User: The target is a GIY-YIG domain-containing protein from candidate-phyla bacteria: MWYVYILLCRGNSYYIGITNDLERRFKDHQEGKGGAYTKSHKPIRLVYSEPHPDRSSALKREIQLKKLSRIKKEKLVAEIKITL

My starting nanobody is: QVQLVESGGGLVQPGGSLRLSCAASGFTSSGFSGRAMGWFRQAPGQGLEAVAAISGSGGSTYYADSVKGRFTISRDNSKNTLYLQMNSLRAEDTAVYYCAASLDQSYGSYEVFAYWGQGTLVTVSS

Modelled complex:
Amino acid sequence: MWYVYILLCRGNSYYIGITNDLERRFKDHQEGKGGAYTKSHKPIRLVYSEPHPDRSSALKREIQLKKLSRIKKEKLVAEIKITL
Amino acid sequence: QVQLVESGGGLVQPGGSLRLSCAASGFTSSGFSGRAMGWFRQAPGQGLEAVAAISGSGGSTYYADSVKGRFTISRDNSKNTLYLQMNSLRAEDTAVYYCAASLDQSYGSYEVFAYWGQGTLVTVSS
Repeated sequence: MWYVYILLCRGNSYYIGITNDLERRFKDHQEGKGGAYTKSHKPIRLVYSEPHPDRSSALKREIQLKKLSRIKKEKLVAEIKITL
Repeated sequence: QVQLVESGGGLVQPGGSLRLSCAASGFTSSGFSGRAMGWFRQAPGQGLEAVAAISGSGGSTYYADSVKGRFTISRDNSKNTLYLQMNSLRAEDTAVYYCAASLDQSYGSYEVFAYWGQGTLVTVSS
């Protein structure tokens, strides 16, 4: 199972990535091991995730999400946000 | 690693009932009981919709307005299993239903669901 995910980073920016292990990948980002962007734009939390059957499907979706405006990304994030 | 496996989907007539189950395994920290769980659905050509969610302890629940009074979420932490009892089913409930689990951490007043099952199809048709 692959996932397309969005992190909220400091400075109110979104980072979009893909992984097959969300918990490990999120810890990598928090520890500065997630790549150059999240090293300089410290991640605050995961705000979105969606499942994909394989890496190819996740990559195609990642490209689509990266093209969205901030307003459209916020709408997507809000659709799965739950207060408990 | 983490596996969420849904079951109980199928074809049912309007007004009927179904019970969905989600068997969870492979959590490396806090276990099943430390995680919020949820049910999401996606109808053909539609976006993902949150249906119901439940806290790790079972003490707090969420329901979408469209399912309140008809659907009941529950969990059995001794069996690592999440349930959705769906009553008074309608054609608009037709969707693939996904089990979802939170990360081993929460921030602020809301849950973010990170792990997902493969889904189970529910078809409500006469």

Where is the site?

Reply: It spans the target's strand residues Tyr3 and Ile44 to Pro51, a helical patch of Leu22, Glu23 and Phe26, and the C-terminal stretch from Ile80 to Leu84. All structures and outcomes here are computed, reflecting predicted interface quality without experimental support.

User: What does p.Tyr115Asp do in the nanobody's CDR3?

Reply: Predicted affinity rises, and this design becomes the parent sequence. Tyr115 lies against target Leu22 and hydrogen-bonds to Glu23, whereas aspartate finds no lasting partner. A bond to target Ser49 also shifts from the backbone of binder Ala114 to that of Phe113. These contacts do not readily explain the gain.

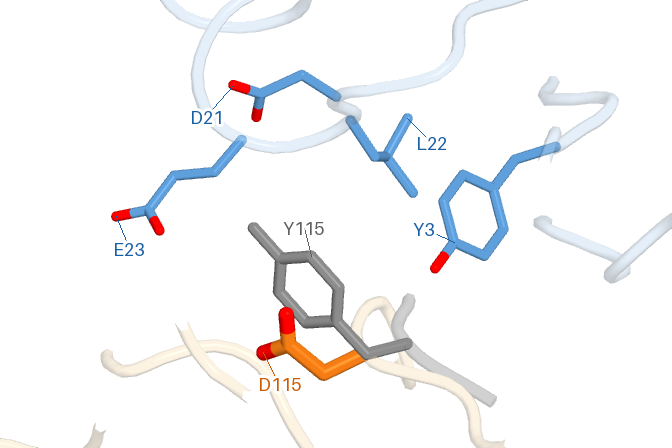
Mutation p.Tyr115Asp, with the old side chain gray, the new one orange, and target Tyr3, Leu22 and Glu23 blue. Each close-up shows one of several predicted models, with close polar atoms joined by dashes; some don't hold up in repeat predictions, and the text doesn't count them.

User: And p.Thr61Gly with p.Tyr62Val, in CDR2?

Reply: The design is far inferior by the score. In the parent sequence, Thr61 grazes target Leu84 and Tyr62 rests on target Ile82. The mutant cannot be placed reliably, so lost aromatic packing or a looser backbone is only a guess.

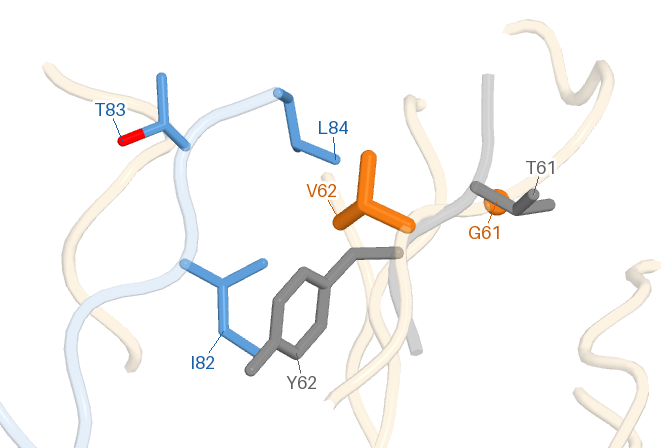
Mutations p.Tyr62Val and p.Thr61Gly with target Ile82, Thr83 and Leu84.

User: What about p.Ser30Asp in CDR1, with p.Leu103Trp and p.Glu111Tyr in CDR3?

Reply: Together they are predicted to be beneficial, and all three carry forward. Leu103 reaches only target Leu46, while tryptophan also covers Leu22, Glu23 and Phe26. Its broad ring plausibly suits this largely hydrophobic patch, though this design isolates no mutation. Tyr111 keeps glutamate's backbone bond to target Ile82 and contact with Leu84. Position 30 has no stable contact either way, and binder Phe40 and Ala50 leave target Ile82.

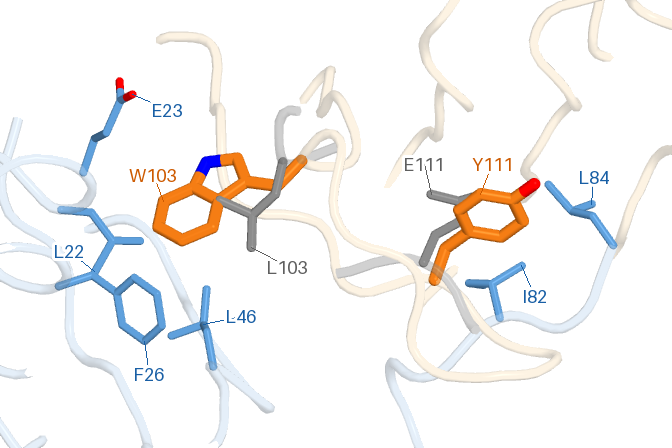
Mutations p.Glu111Tyr and p.Leu103Trp with target Leu22, Phe26, Leu46, Ile82 and Leu84.

User: How does p.Tyr110Met fare in CDR3?

Reply: It is predicted to be neutral, so the parent sequence stands. Methionine still lies against target Lys81 but lacks tyrosine's hydrogen bond to Arg45. Added framework contacts with target Ile80 and Ile82 may compensate.

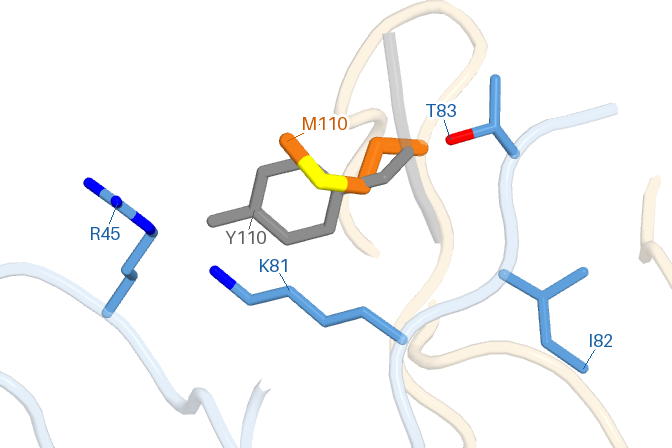
Mutation p.Tyr110Met with target Arg45 and Lys81.

User: Suppose CDR3 takes p.Trp103Val, p.Tyr110His and p.Ala114Trp?

Reply: Predicted affinity falls sharply. Val103 gives up target Leu22, Glu23, Phe26 and Leu46, and Trp114 takes them over. His110 hydrogen-bonds to target Thr83 instead of Arg45, and binder Ser109 gains a backbone bond with target Leu84. Covering the same patch from another position apparently does not replace Trp103, at least in this combination.

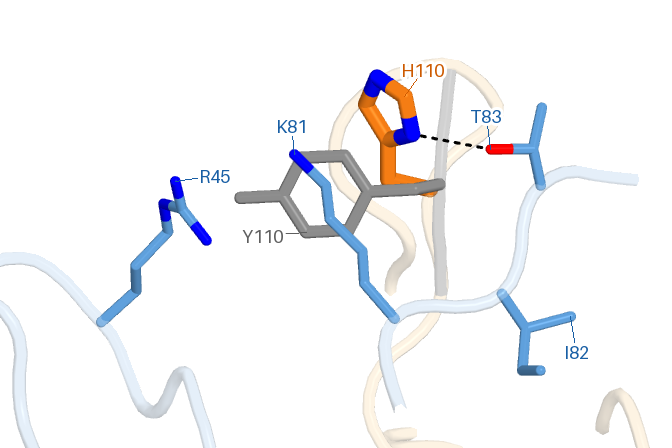
Mutation p.Tyr110His with target Arg45, Lys81 and Thr83.

User: What of p.Ser60Thr in CDR2 with p.Tyr111Phe?

Reply: The pair is predicted to be deleterious. Both positions still touch target Leu84, the backbone bond from 111 to target Ile82 survives, and binder Phe40 and Ala50 regain Ile82. The contacts leave unexplained why adding a methyl and removing a hydroxyl should cost anything.

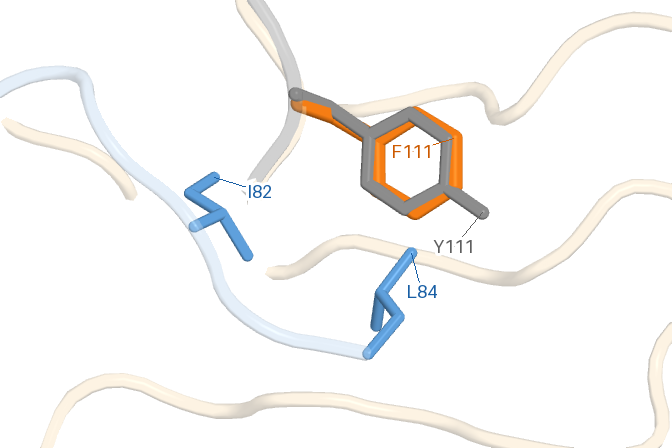
Mutation p.Tyr111Phe with target Ile82 and Leu84.

User: And p.Trp103Val alone?

Reply: Predicted affinity falls steeply. Where tryptophan spans target Leu22, Glu23, Phe26 and Leu46, valine merely brushes Leu46. This isolates position 103 and suggests that being hydrophobic is not enough: the side chain must reach from the target's strand to its helix.

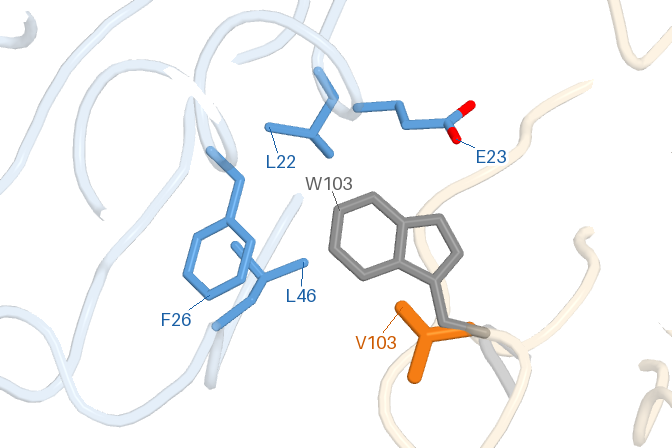
Mutation p.Trp103Val with target Leu22, Glu23, Phe26 and Leu46.

User: What happens with p.Ser109His and p.Tyr110Leu in CDR3?

Reply: Predicted affinity is about level, and neither mutation is kept. Ser109 skims the target's tail, while His109 forms a backbone bond with Leu84 there. Leu110 retains target Lys81 but loses the Arg45 bond. Elsewhere, packing grows around target Lys81 and Ile82, and binder Leu48 leaves target Glu50. As with methionine, the Arg45 bond looks dispensable.

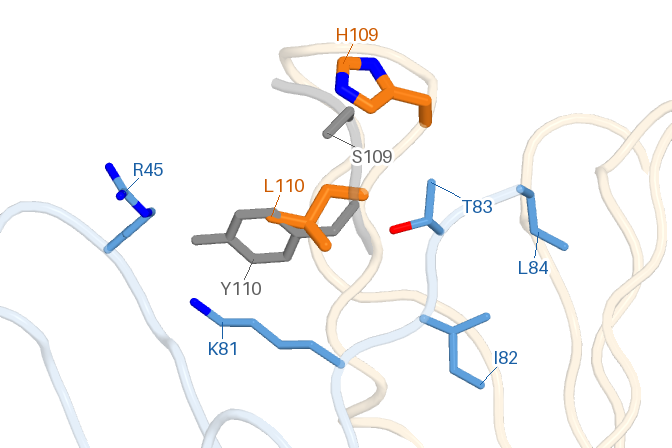
Mutations p.Tyr110Leu and p.Ser109His with target Arg45, Lys81 and Leu84.

User: How about p.Ser60Asp, p.Tyr110Arg and p.Tyr111Leu?

Reply: By the score, this design is inferior. Asp60 keeps little of serine's contact with target Leu84, which binder Ala53 loses. Arg110 drops the bond to target Arg45 and brings positive charge near Lys81. Leu111 preserves the backbone bond to target Ile82 and packs against both it and Leu84. Charge repulsion and poorer cover of Leu84 are plausible causes, but cannot be separated.

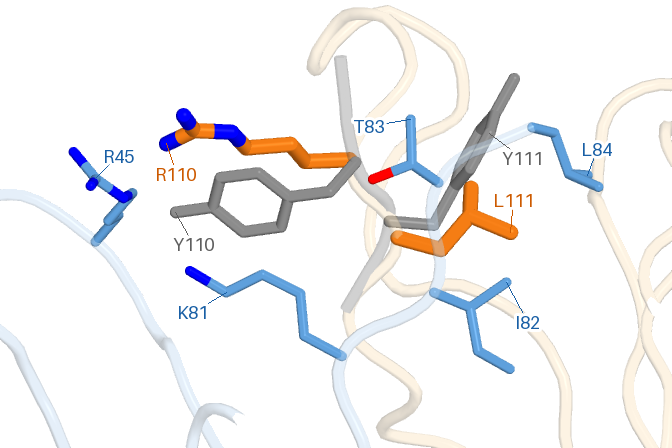
Mutations p.Tyr110Arg and p.Tyr111Leu with target Arg45, Lys81, Ile82 and Leu84.

User: What do p.Ser55Phe and p.Tyr62Phe do in CDR2?

Reply: Predicted affinity falls. Phe55 settles on target Leu84, which serine hardly reaches, but binder Ala53 loses that same contact. Phe62 meets target Ile82 as tyrosine does. The new ring at 55 may displace a neighbour, or the hydroxyl at 62 may matter.

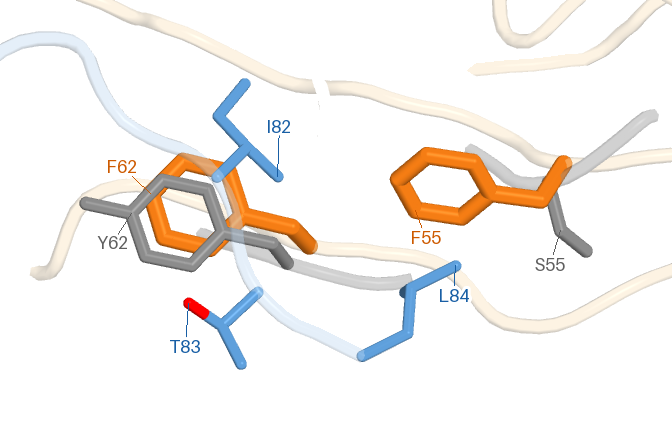
Mutations p.Tyr62Phe and p.Ser55Phe with target Ile82 and Leu84.

User: And p.Tyr111Phe with p.Val112Tyr in CDR3?

Reply: That combination is predicted to be deleterious. Phe111 keeps tyrosine's contacts. Val112 sits on target Leu46 and Val47, whereas Tyr112 trades Leu46 for Lys81. The larger ring may fit the strand less well, but Phe111 also appears in an earlier inferior design and could contribute.

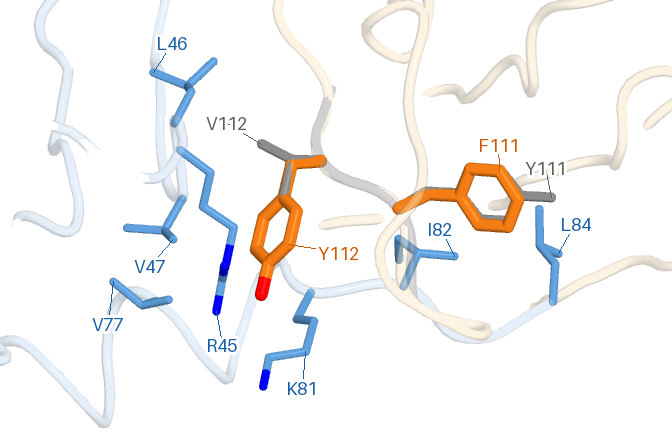
Mutations p.Tyr111Phe and p.Val112Tyr with target Leu46, Val47, Lys81 and Ile82.

User: What follows from p.Tyr111Trp and p.Phe113Ile in that loop?

Reply: The result is far inferior by the score. Trp111 touches target Ile82 but loses the backbone bond to it and the contact with Leu84. Ile113 keeps its bond to target Ser49 but not phenylalanine's packing against Ile82. Binder Ser60, Tyr107 and Trp116 shed contacts, Leu48 gains some, and binder Glu49 nears the like-charged target Glu79. This suggests a wider shift that disrupts pairing with the tail.

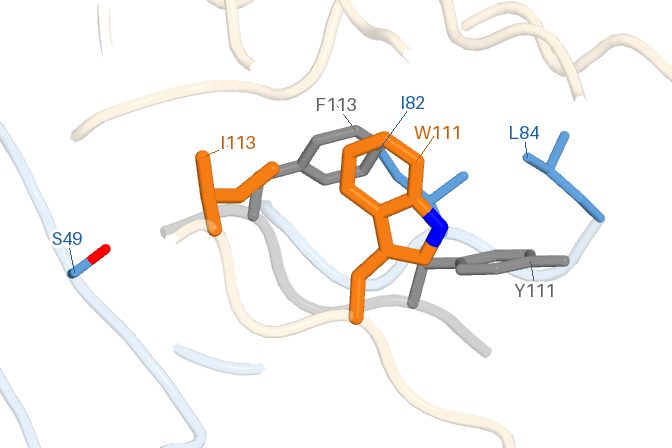
Mutations p.Tyr111Trp and p.Phe113Ile with target Ser49, Ile82 and Leu84.

User: What about the neighbouring p.Ala114Tyr?

Reply: It is predicted to be strongly deleterious. Alanine lightly touches target Leu22, Leu46 and Ser49. Tyrosine presses against Leu46, and binder Trp103 loses target Leu22, although binder Phe40 regains target Ile82. A large ring here probably crowds the space that Trp103 uses.

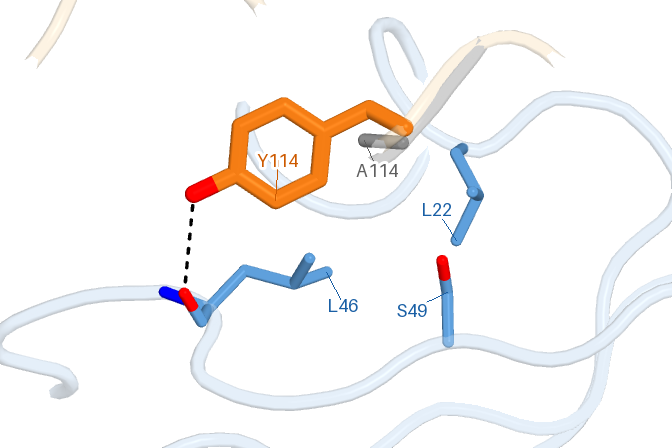
Mutation p.Ala114Tyr with target Leu22, Leu46 and Ser49.

User: How do p.Ser106Asp and p.Asp115Tyr fare in CDR3?

Reply: This design is superior by the score and becomes the parent sequence. Position 106 has no persistent target contact before or after. Unlike aspartate, the restored Tyr115 lies against target Glu23 and hydrogen-bonds to it. Binder Tyr107 gains target Leu46, while binder Ala53 loses target Ile82. Since removing Tyr115 is favored in the starting sequence, either its value depends on context or Asp106 helps indirectly.

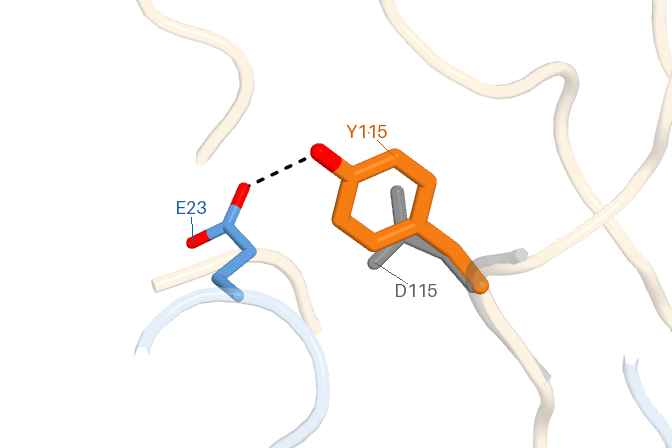
Mutation p.Asp115Tyr with target Glu23.

User: And p.Thr61Tyr in CDR2, with p.Trp103Tyr and p.Tyr107Ile in CDR3?

Reply: Predicted affinity falls a long way. Of tryptophan's patch, Tyr103 retains only target Phe26. Ile107 scarcely meets target Arg45, losing tyrosine's packing there and on Leu46, along with its hydrogen bond to the Leu46 backbone. Position 61 stays at the fringe of target Leu84, so the CDR3 losses are the likelier cause.

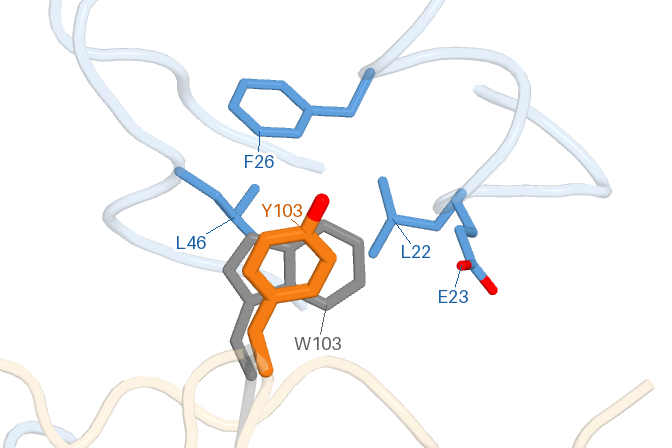
Mutation p.Trp103Tyr with target Leu22, Glu23, Phe26 and Leu46.

User: What about p.Ile54Val and p.Ser60Ile in CDR2, with p.Trp103Leu?

Reply: These are predicted to be highly deleterious together. Leu103 holds only target Leu46 and gives up the helix. Position 54 still grazes target Leu84, and 60 still rests on it. Other binder residues gain target Ile82 and lose Glu50. The smaller side chain at 103 is the likely cause, consistent with valine alone.

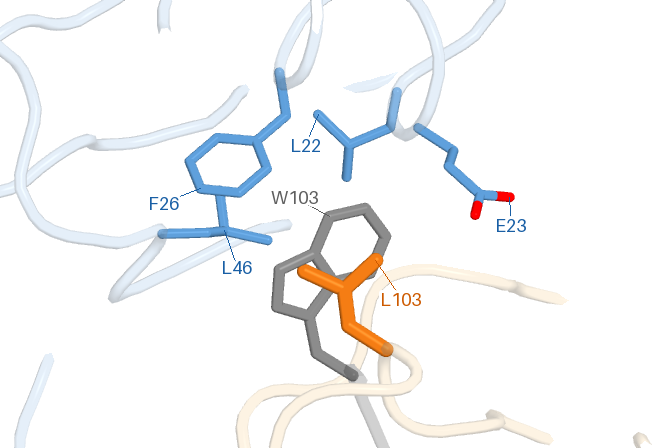
Mutation p.Trp103Leu with target Leu22, Glu23, Phe26 and Leu46.

User: Which design comes out best overall?

Reply: The one carrying p.Ser30Asp, p.Leu103Trp, p.Ser106Asp and p.Glu111Tyr, with position 115 back to tyrosine. It is far superior to the start by the score, and its interface is confidently modelled.

Its sequence is: QVQLVESGGGLVQPGGSLRLSCAASGFTSDGFSGRAMGWFRQAPGQGLEAVAAISGSGGSTYYADSVKGRFTISRDNSKNTLYLQMNSLRAEDTAVYYCAASWDQDYGSYYVFAYWGQGTLVTVSS

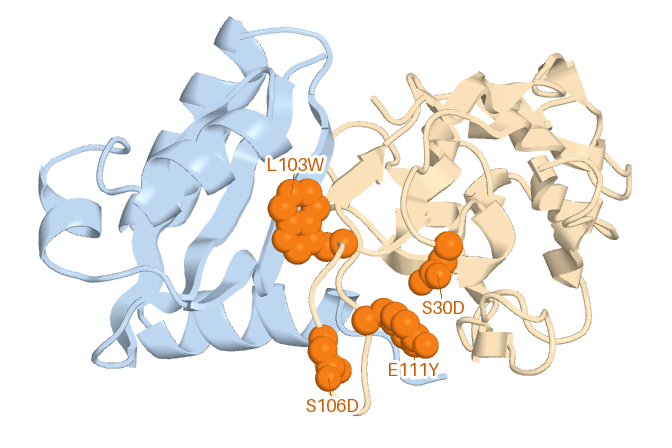
The whole final complex, with the target pale blue, the binder pale orange, and side chains that differ from the start as orange spheres.

User: So what does this target want from a binder?

Reply: Most clearly, the predictions favor tryptophan at binder position 103, bridging target Leu46 and the helical patch, with a small residue at 114 leaving it room.

Along the target's tail, they favor Tyr111, whose backbone pairs with target Ile82, and aromatic rings at 62 and 113 against that same residue. Small binder residues Ala53 and Ser60 cover target Leu84. Along the strand, the favored design sets Tyr107 on target Arg45 and Leu46, compact Val112 on target Val47, and Phe113 and Trp116 in hydrogen bonds with target Ser49. These preferences are less certain, resting on combined mutations or on contacts alone.

Binder position 110 appears to tolerate methionine or leucine. The predictions argue against shrinking 103 or putting a large ring at 114 and, more tentatively, against positive charge beside target Lys81 or mutations that break the backbone pairing with target Ile82.